The target was the iron-sulfur cluster assembly accessory protein of a Burkholderiaceae bacterium.

Target sequence: MLVPNLLPEFEAKPRVFVRKMGGEYLEIAGVKSFERNDHGSAGAEISFVIAEKQDDAVKRILQKESDGFIDVKIELSLGSLMVMKFSGQVEHYSGGAVSFALSSDITTDVVETPDTLH

Starting nanobody, numbered sequentially along the chain: EVQLVESGGGLVQPGGSLRLSCAASDYTFSIDLVGWYRQAPGKGREFVAAINSRGRTAYADSVKGRFTISRDNSKNTVYLQMNSLRAEDTAVYYCAAELEPFSDTYYWGQGTQVTVSS

This is the structural model for those sequences.
């Protein structure tokens, strides 16, 4: 066991996918972290730190000016696969960050992946 | 089999109004997310407006302030009120719906023609 990789499951970075209604999920490149911020009656927001370079198809989904609701899927591997989903509208999108105003509750499912744990 | 049926299209002069309807024909269901899209000749399909089961709405910037989306759950019908119509609003208008949150299956209508011409 290498000391630098002693606990890789606890250091796994999230994979985040987005789609418009009727589209396929596309992965946002280089997601480093995310956080939820509650603003009381103003609603909740989820923000992501992301790579500055994104595929053009991803950029079109994240551009605010004409978008409807966007489905967001977050995958975390923490021994098991945890999948979180919500719907939202883009609040801000710039180089290394994107944020969404939540339009739905967040659903969370835990999927056992025995082959990935061996 | 679930089918969505659009109605209410037609020919109208600039500055006029139309009201489009979208209803399911084959299946009693709780429609979660419903969207209106449009496609002009030679162009791609463009988002117009959407409404979710909680009544939250989203609009393309080009129609904001002129179009209003609404729903009547007792009739399982979604409406698009289009006011102050312009020539650039000429298109085939399609409704689309999810039957459950985050469904991978989207149902599309056949489209209804809207023509704005003097």
């Amino acid at each position: 066991m290498l000391v630098p990789n002693l606990l890789p499951e606890f250091e796994a970075k999230p994979r985040v996918f987005v789609r418009k209604m009727g589209g396929e999920y596309l992965e946002i490149a280089g997601v480093k972290s995310f956080e939820r911020n509650d603003h009381g009656s103003a609603g909740a927001e989820i923000s992501f730190v992301i790579a500055e370079k994104q595929d053009d198809a991803v950029k079109r989904i994240l551009q605010k000016e004409s978008d409807g609701f966007i489905d967001v899927k977050i995958e975390l591997s923490l021994g098991s696969l945890m999948v979180m989903k919500f719907s939202g509208q883009v609040e801000h999108y710039s180089g290394g960050a994107v944020s969404f105003a939540l339009s739905s509750d967040i659903t969370t499912d835990v999927v056992e992946t025995p082959d990935t744990l061996h | 089999e679930v089918q969505l049926v659009e109605s209410g299209g037609g020919l109208v002069q600039p500055g006029g109004s139309l009201r489009l309807s979208c209803a399911a024909s084959d299946y009693t269901f709780s429609i979660d997310l419903v969207g209106w899209y449009r496609q002009a000749p030679g162009k791609g399909r463009e988002f117009v407006a959407a409404i979710n089961s909680r009544g939250r709405t989203a609009y393309a910037d080009s129609v904001k302030g002129r179009f209003t989306i609404s729903r009547d759950n007792s009739k399982n019908t979604v409406y698009l009120q289009m006011n102050s119509l312009r020539a650039e609003d000429t298109a085939v208008y399609y409704c689309a719906a999810e039957l459950e949150p985050f469904s991978d299956t989207y149902y599309w209508g056949q489209g209804t023609q809207v023509t704005v011409s003097s």

All structures and outcomes were computed rather than measured, with each substitution judged from the predicted interface.

## Round 1: A96V and F102Y

With A96V and F102Y, both in CDR3, the design ranked worse than its parent, the starting nanobody. A96 had only grazed target M21, whereas F102 lay against target D71, K85, F86 and S87 and hydrogen-bonded to R19 through its backbone. The added hydroxyl may have fitted poorly there, but the variant could not be placed reliably on the target.

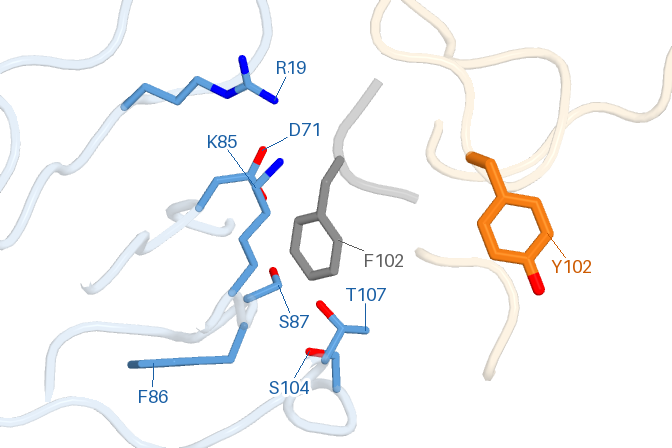
F102Y overlaid on the parent's pose near target R19, D71 and K85–S87, with the old side chain gray, the new one orange and target residues blue. Only one of the repeated predictions is pictured each time, with dashes for its possible hydrogen bonds; the text goes by what most predictions agree on, which may be fewer bonds.

## Round 2: R54T and Y106N

R54T in CDR2 and Y106N in CDR3 lowered predicted affinity. R54 had formed a salt bridge with target D105, while Y106 hydrogen-bonded to target R19 and covered M21 and G22. No dependable pose emerged, perhaps because a charge and an aromatic surface were removed together.

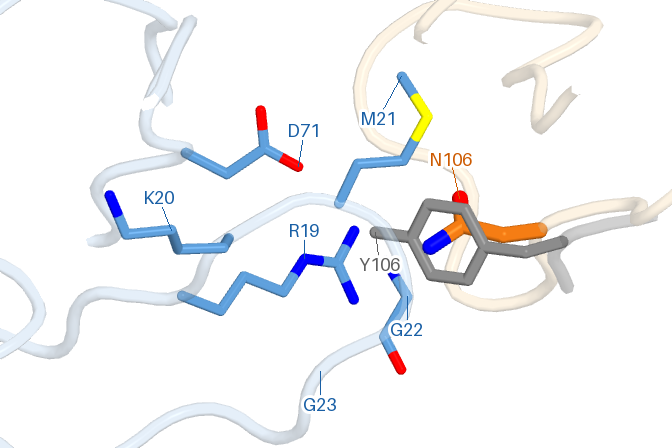
Y106N beside target R19, M21 and G22.

## Round 3: L33V and A50L

The modelled interface deteriorated sharply with L33V in CDR1 and A50L in CDR2. Both original residues rested on target F69, and L33 also reached M21. Shrinking one and enlarging the other may have spoiled a close hydrophobic fit, although the binding geometry was unresolved.

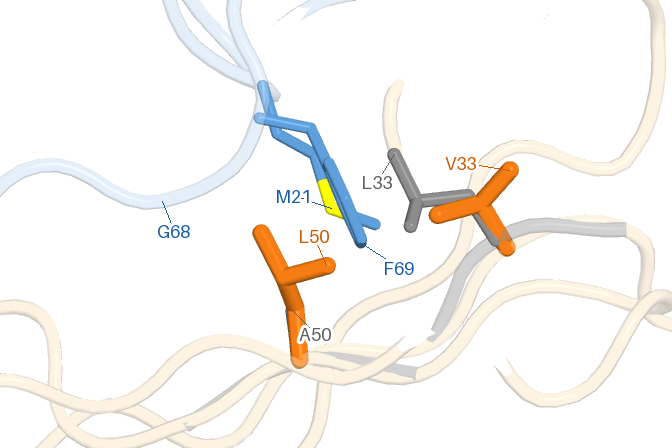
L33V and A50L overlaid on the parent's pose near target M21, G68 and F69.

## Round 4: I51A and F102Y

Pairing I51A in CDR2 with F102Y ranked far worse. I51 had made little contact with target F69, so alanine may instead have weakened the nanobody's own core. As in round 1, a tyrosine at 102 came with an uncertain pose, casting suspicion on it without isolating it.

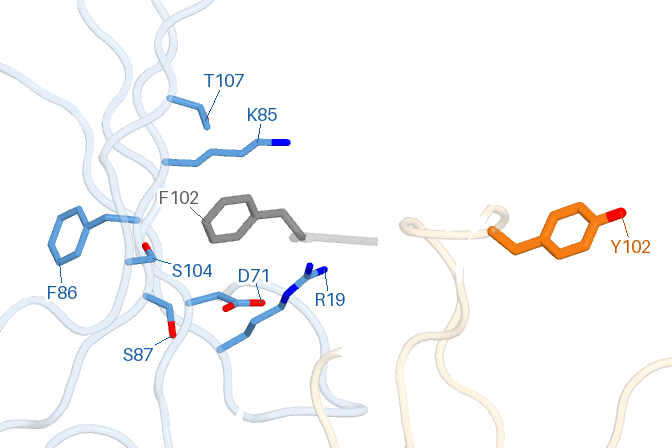
F102Y overlaid on the parent's pose near target D71 and K85–S87.

## Round 5: V34I and D104L

Predicted affinity fell steeply with V34I in CDR1 and D104L in CDR3, and no credible complex was obtained. V34 had been marginal to target M21, but D104 formed a salt bridge with target R19. Leucine could not pair with that charge, making it the likelier cause.

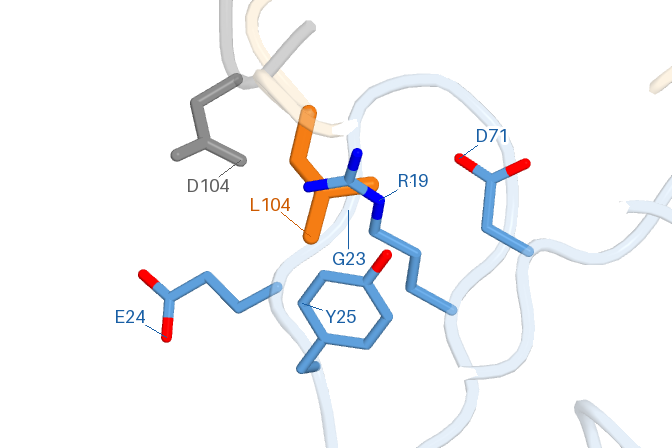
D104L overlaid on the parent's pose near target R19 and G23–Y25.

## Round 6: R54L and D104A

The variant carrying R54L and D104A ranked far worse. These substitutions removed the binder's salt-bridge partners for target D105 and R19, respectively. The pose was indeterminate, consistent with a need for charge pairing at one or both sites.

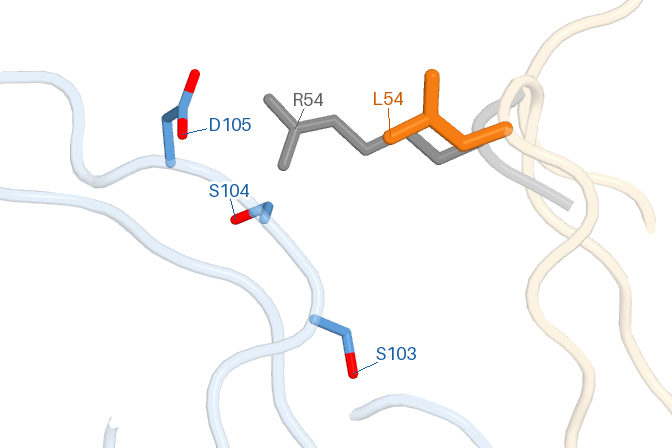
R54L overlaid on the parent's pose near target S103, S104 and D105.

## Round 7: I51F and F102M

I51F with F102M gave much lower predicted affinity and no trustworthy pose. Flexible methionine may have been a poor replacement for the flat ring against target K85–S87. The bulkier residue at 51, a position that had hardly met the target, could also have distorted CDR2.

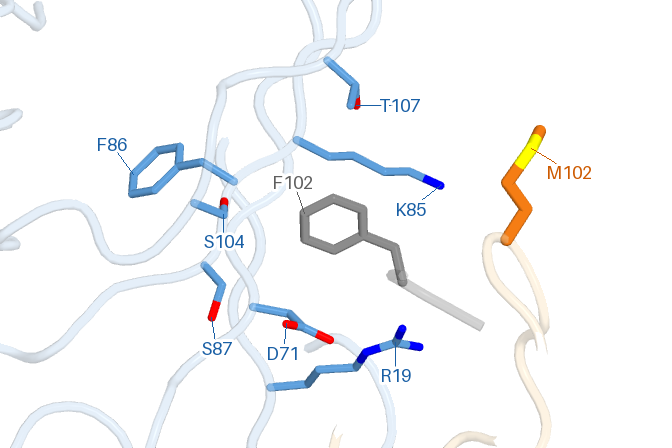
F102M overlaid on the parent's pose near target D71 and K85–S87.

## Round 8: A58S and Y106W

With A58S in CDR2 and Y106W, the modelled interface improved, and this variant became the parent. S58 kept alanine's contact with target G68 and added a hydrogen bond to its backbone, though it no longer lay against F69. W106 gave up the hydrogen bond to target R19 but still covered M21 and G22, and binder A50 gained contact with M21. Either the new hydroxyl or the broader ring could have accounted for the gain.

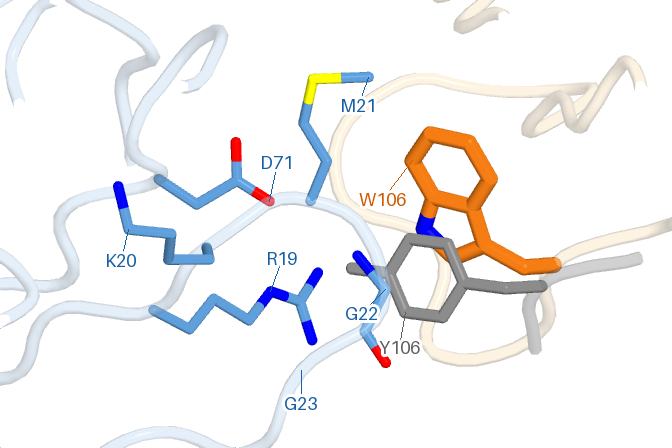
Y106W beside target R19, M21 and G22.

## Round 9: S58G and D104L

Against the new parent, S58G and D104L ranked far worse. The substitutions removed the side chains that had hydrogen-bonded to target G68 and paired with target R19. Again, a variant lacking D104 could not be positioned with any certainty.

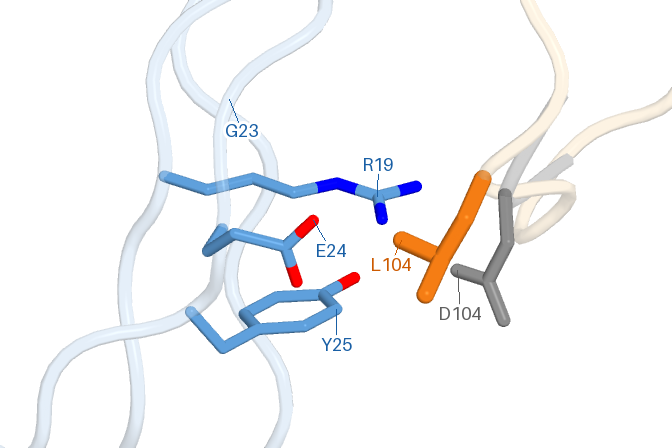
D104L overlaid on the parent's pose near target R19 and G23–Y25.

## Round 10: R54I and T57S

Predicted affinity fell with R54I and T57S in CDR2. In this parent, R54 lay against target S103 rather than pairing with D105, and isoleucine retained only a trace of that contact. Position 57 stayed peripheral. Binder N52 lost its hydrogen bond to the target S103 backbone and binder R56 left F69, suggesting that the loop had loosened.

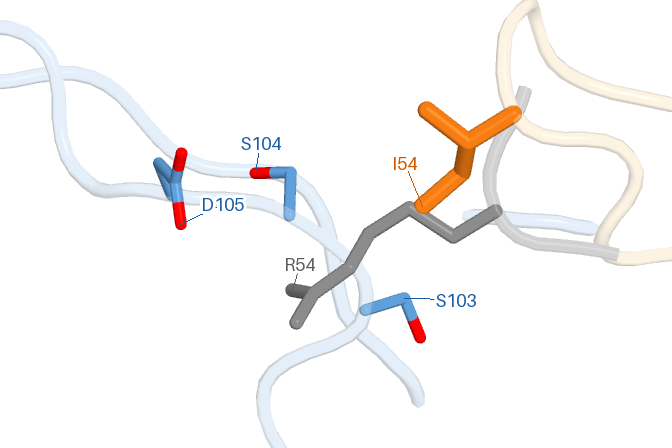
R54I beside target S103, S104 and D105.

## Round 11: L33I and R56Y

L33I with R56Y in CDR2 left predicted affinity about unchanged, and the parent was retained. I33 preserved the contacts with target M21 and F69. Y56 gave up arginine's hydrogen bonds to target Q89 and the L102 backbone but lay against F69 and S103, so packing may have offset the lost polar contacts.

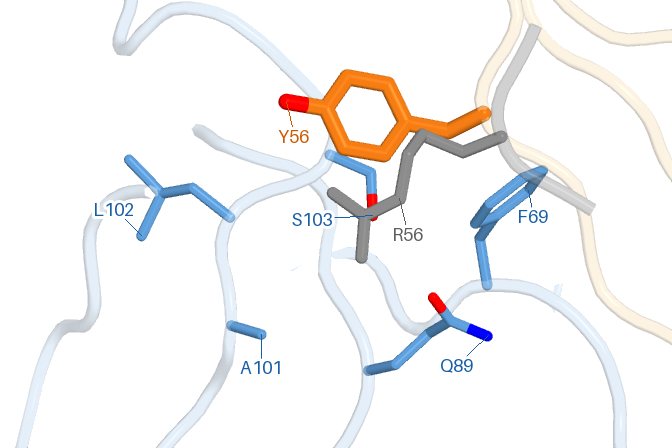
R56Y beside target F69, Q89, L102 and S103.

## Round 12: S103Y and W106H

The CDR3 substitutions S103Y and W106H produced a large fall in predicted affinity, with no reliable pose. Binder S103 had hydrogen-bonded to target R19 through its backbone, an arrangement that a bulky side chain might disturb. Histidine also offered target M21 and G22 a smaller, more polar ring than tryptophan.

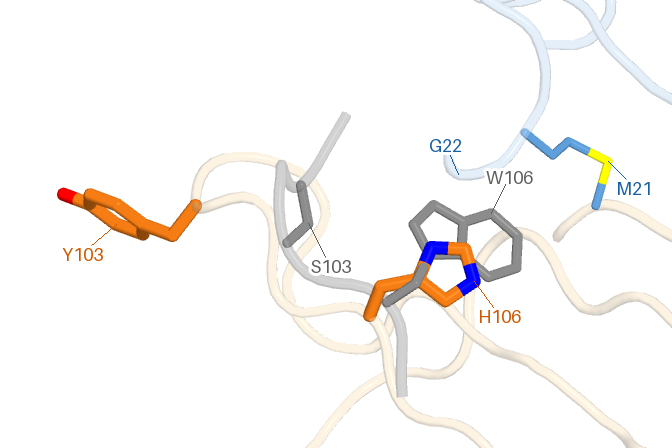
W106H and S103Y overlaid on the parent's pose, with target M21 and G22 shown.

## Round 13: N52T and F102L

Combining N52T in CDR2 with F102L ranked far worse and left the complex ill-defined. N52 had touched target F69 and hydrogen-bonded to the target S103 backbone. Leucine may have been unable to fill the site of F102, whose contacts in this parent extended to target T107.

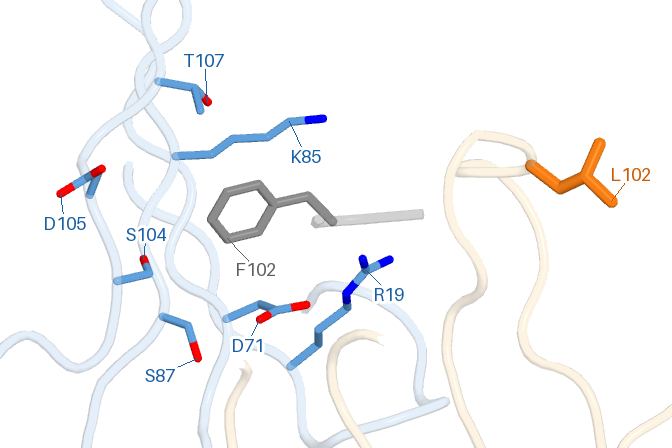
F102L overlaid on the parent's pose near target D71, K85, S87 and T107.

## Round 14: R54N and S58P

The modelled interface deteriorated with R54N and S58P. P58 lay against target G68 and F69 but could not hydrogen-bond to the G68 backbone. Meanwhile, N54 hydrogen-bonded to the target S103 backbone, binder R56 gained contact with that residue, and binder E98 paired with target R19. Losing the serine hydroxyl or the arginine may have outweighed these gains, but the contacts did not settle the cause.

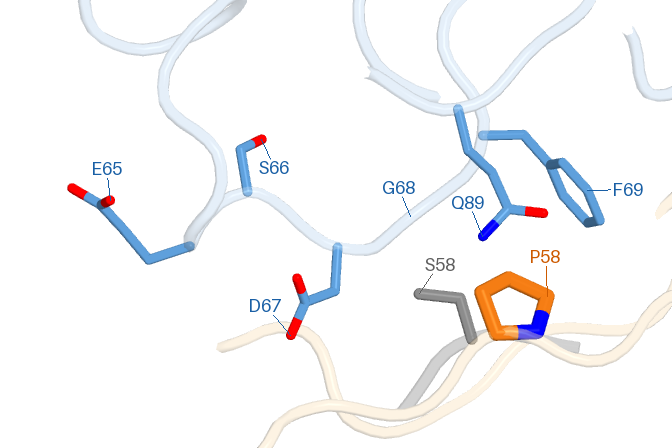
S58P beside target D67, G68 and F69.

## Round 15: R56Y and E98R

R56Y together with E98R in CDR3 raised predicted affinity markedly, and both were carried into the new parent. E98 had sat close to the like-charged target D71, whereas R98 formed a salt bridge with it, despite lying near the positive target R19. Y56 again traded hydrogen bonds for packing against target F69 and S103, and binder S58 gained contact with F69. Because R56Y had brought no net change alongside L33I, the charge reversal was the likelier source of the gain, although it was not tested alone.

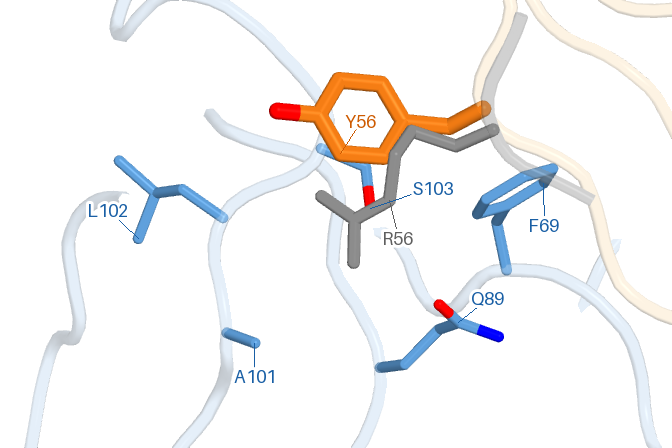
R56Y beside target F69, Q89, L102 and S103.

## Round 16: Y56I and S58Y

The design with Y56I and S58Y ranked worse. I56 still met target F69 and S103. Y58 lay against target G68, F69 and Q89, but hydrogen-bonded to the backbone of E65 instead of G68, and binder R54 gained a hydrogen bond to the target S103 backbone. The loss of the G68 bond or of the ring at 56 may have mattered more than these additions.

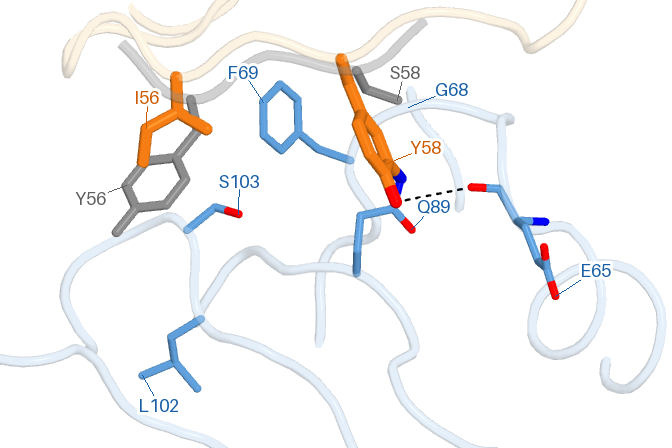
S58Y and Y56I beside target E65, G68, F69, Q89 and S103.

## Round 17: L33I and N52T

Predicted affinity held roughly steady with L33I and N52T, and neither was kept. Both residues still met target F69. I33 lost contact with target M21, which binder F47 picked up, and T52 lacked the hydrogen bond to the target S103 backbone. That bond thus seemed dispensable here, pointing to F102L as the more probable liability in round 13.

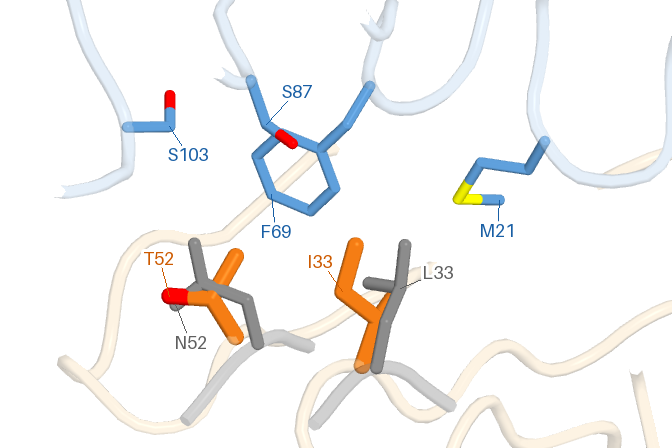
L33I and N52T beside target M21, F69 and S103.

## Round 18: F102G and D104Y

With F102G and D104Y, predicted affinity was far lower, and no convincing pose was found. Glycine removed the ring that had lain against target D71, K85–S87 and T107, while tyrosine removed the charge that paired with target R19. Either loss could have unseated CDR3.

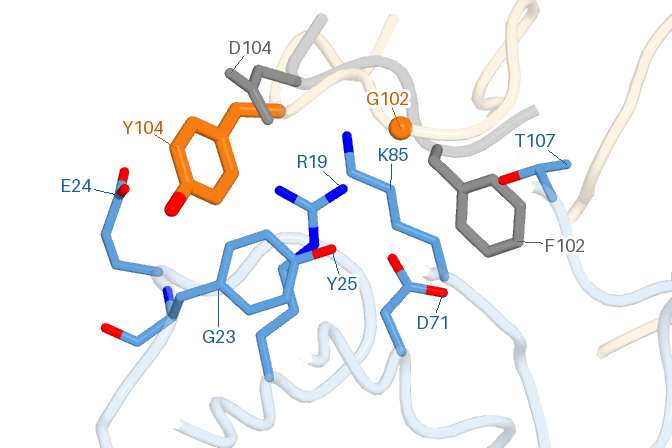
F102G and D104Y overlaid on the parent's pose near target R19, D71, K85 and T107.

## What the predictions favored

The best design came from round 15 and carried R56Y, A58S, E98R and Y106W. It ranked far better than the starting nanobody, and its interface was predicted with confidence.

Final sequence: EVQLVESGGGLVQPGGSLRLSCAASDYTFSIDLVGWYRQAPGKGREFVAAINSRGYTSYADSVKGRFTISRDNSKNTVYLQMNSLRAEDTAVYYCAARLEPFSDTWYWGQGTQVTVSS

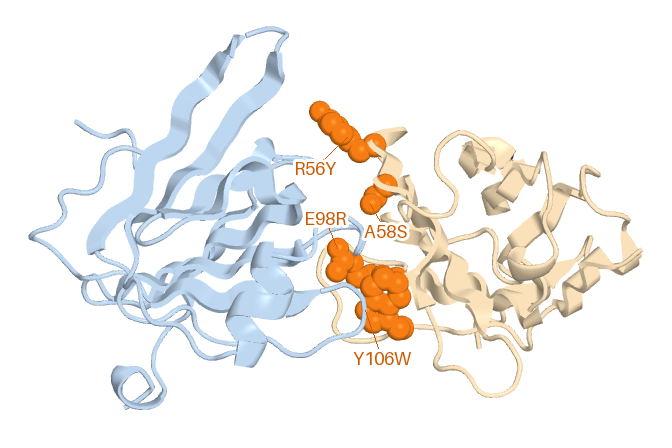
The final complex, with the target pale blue, the binder pale orange and the side chains that differ from the start as orange spheres.

In CDR3, the predictions favored charges complementary to the target's strands: R98 opposite target D71 and D104 opposite target R19, which also hydrogen-bonded to the backbone of binder F102 and S103. They favored phenylalanine at 102 against target K85–S87 and a large aromatic residue at 106 over target M21 and G22.

Around target F69, the preferred surface combined binder L33, a small A50, N52 and Y56, with isoleucine tolerated at 33 and threonine at 52. A small hydrogen-bond donor at 58 suited the target G68 backbone. Arginine was favored at 54, where it paired with target D105 in the final model. Framework residues completed the interface, with F47 against target D67 and G68, and D61 hydrogen-bonded to target S66.

The predictions argued against replacing binder F102, D104 or R54, shrinking the ring at 106, or leaving an acidic residue facing target D71. Every round changed two positions, so these preferences were inferred from recurring patterns and modelled contacts rather than from isolated substitutions.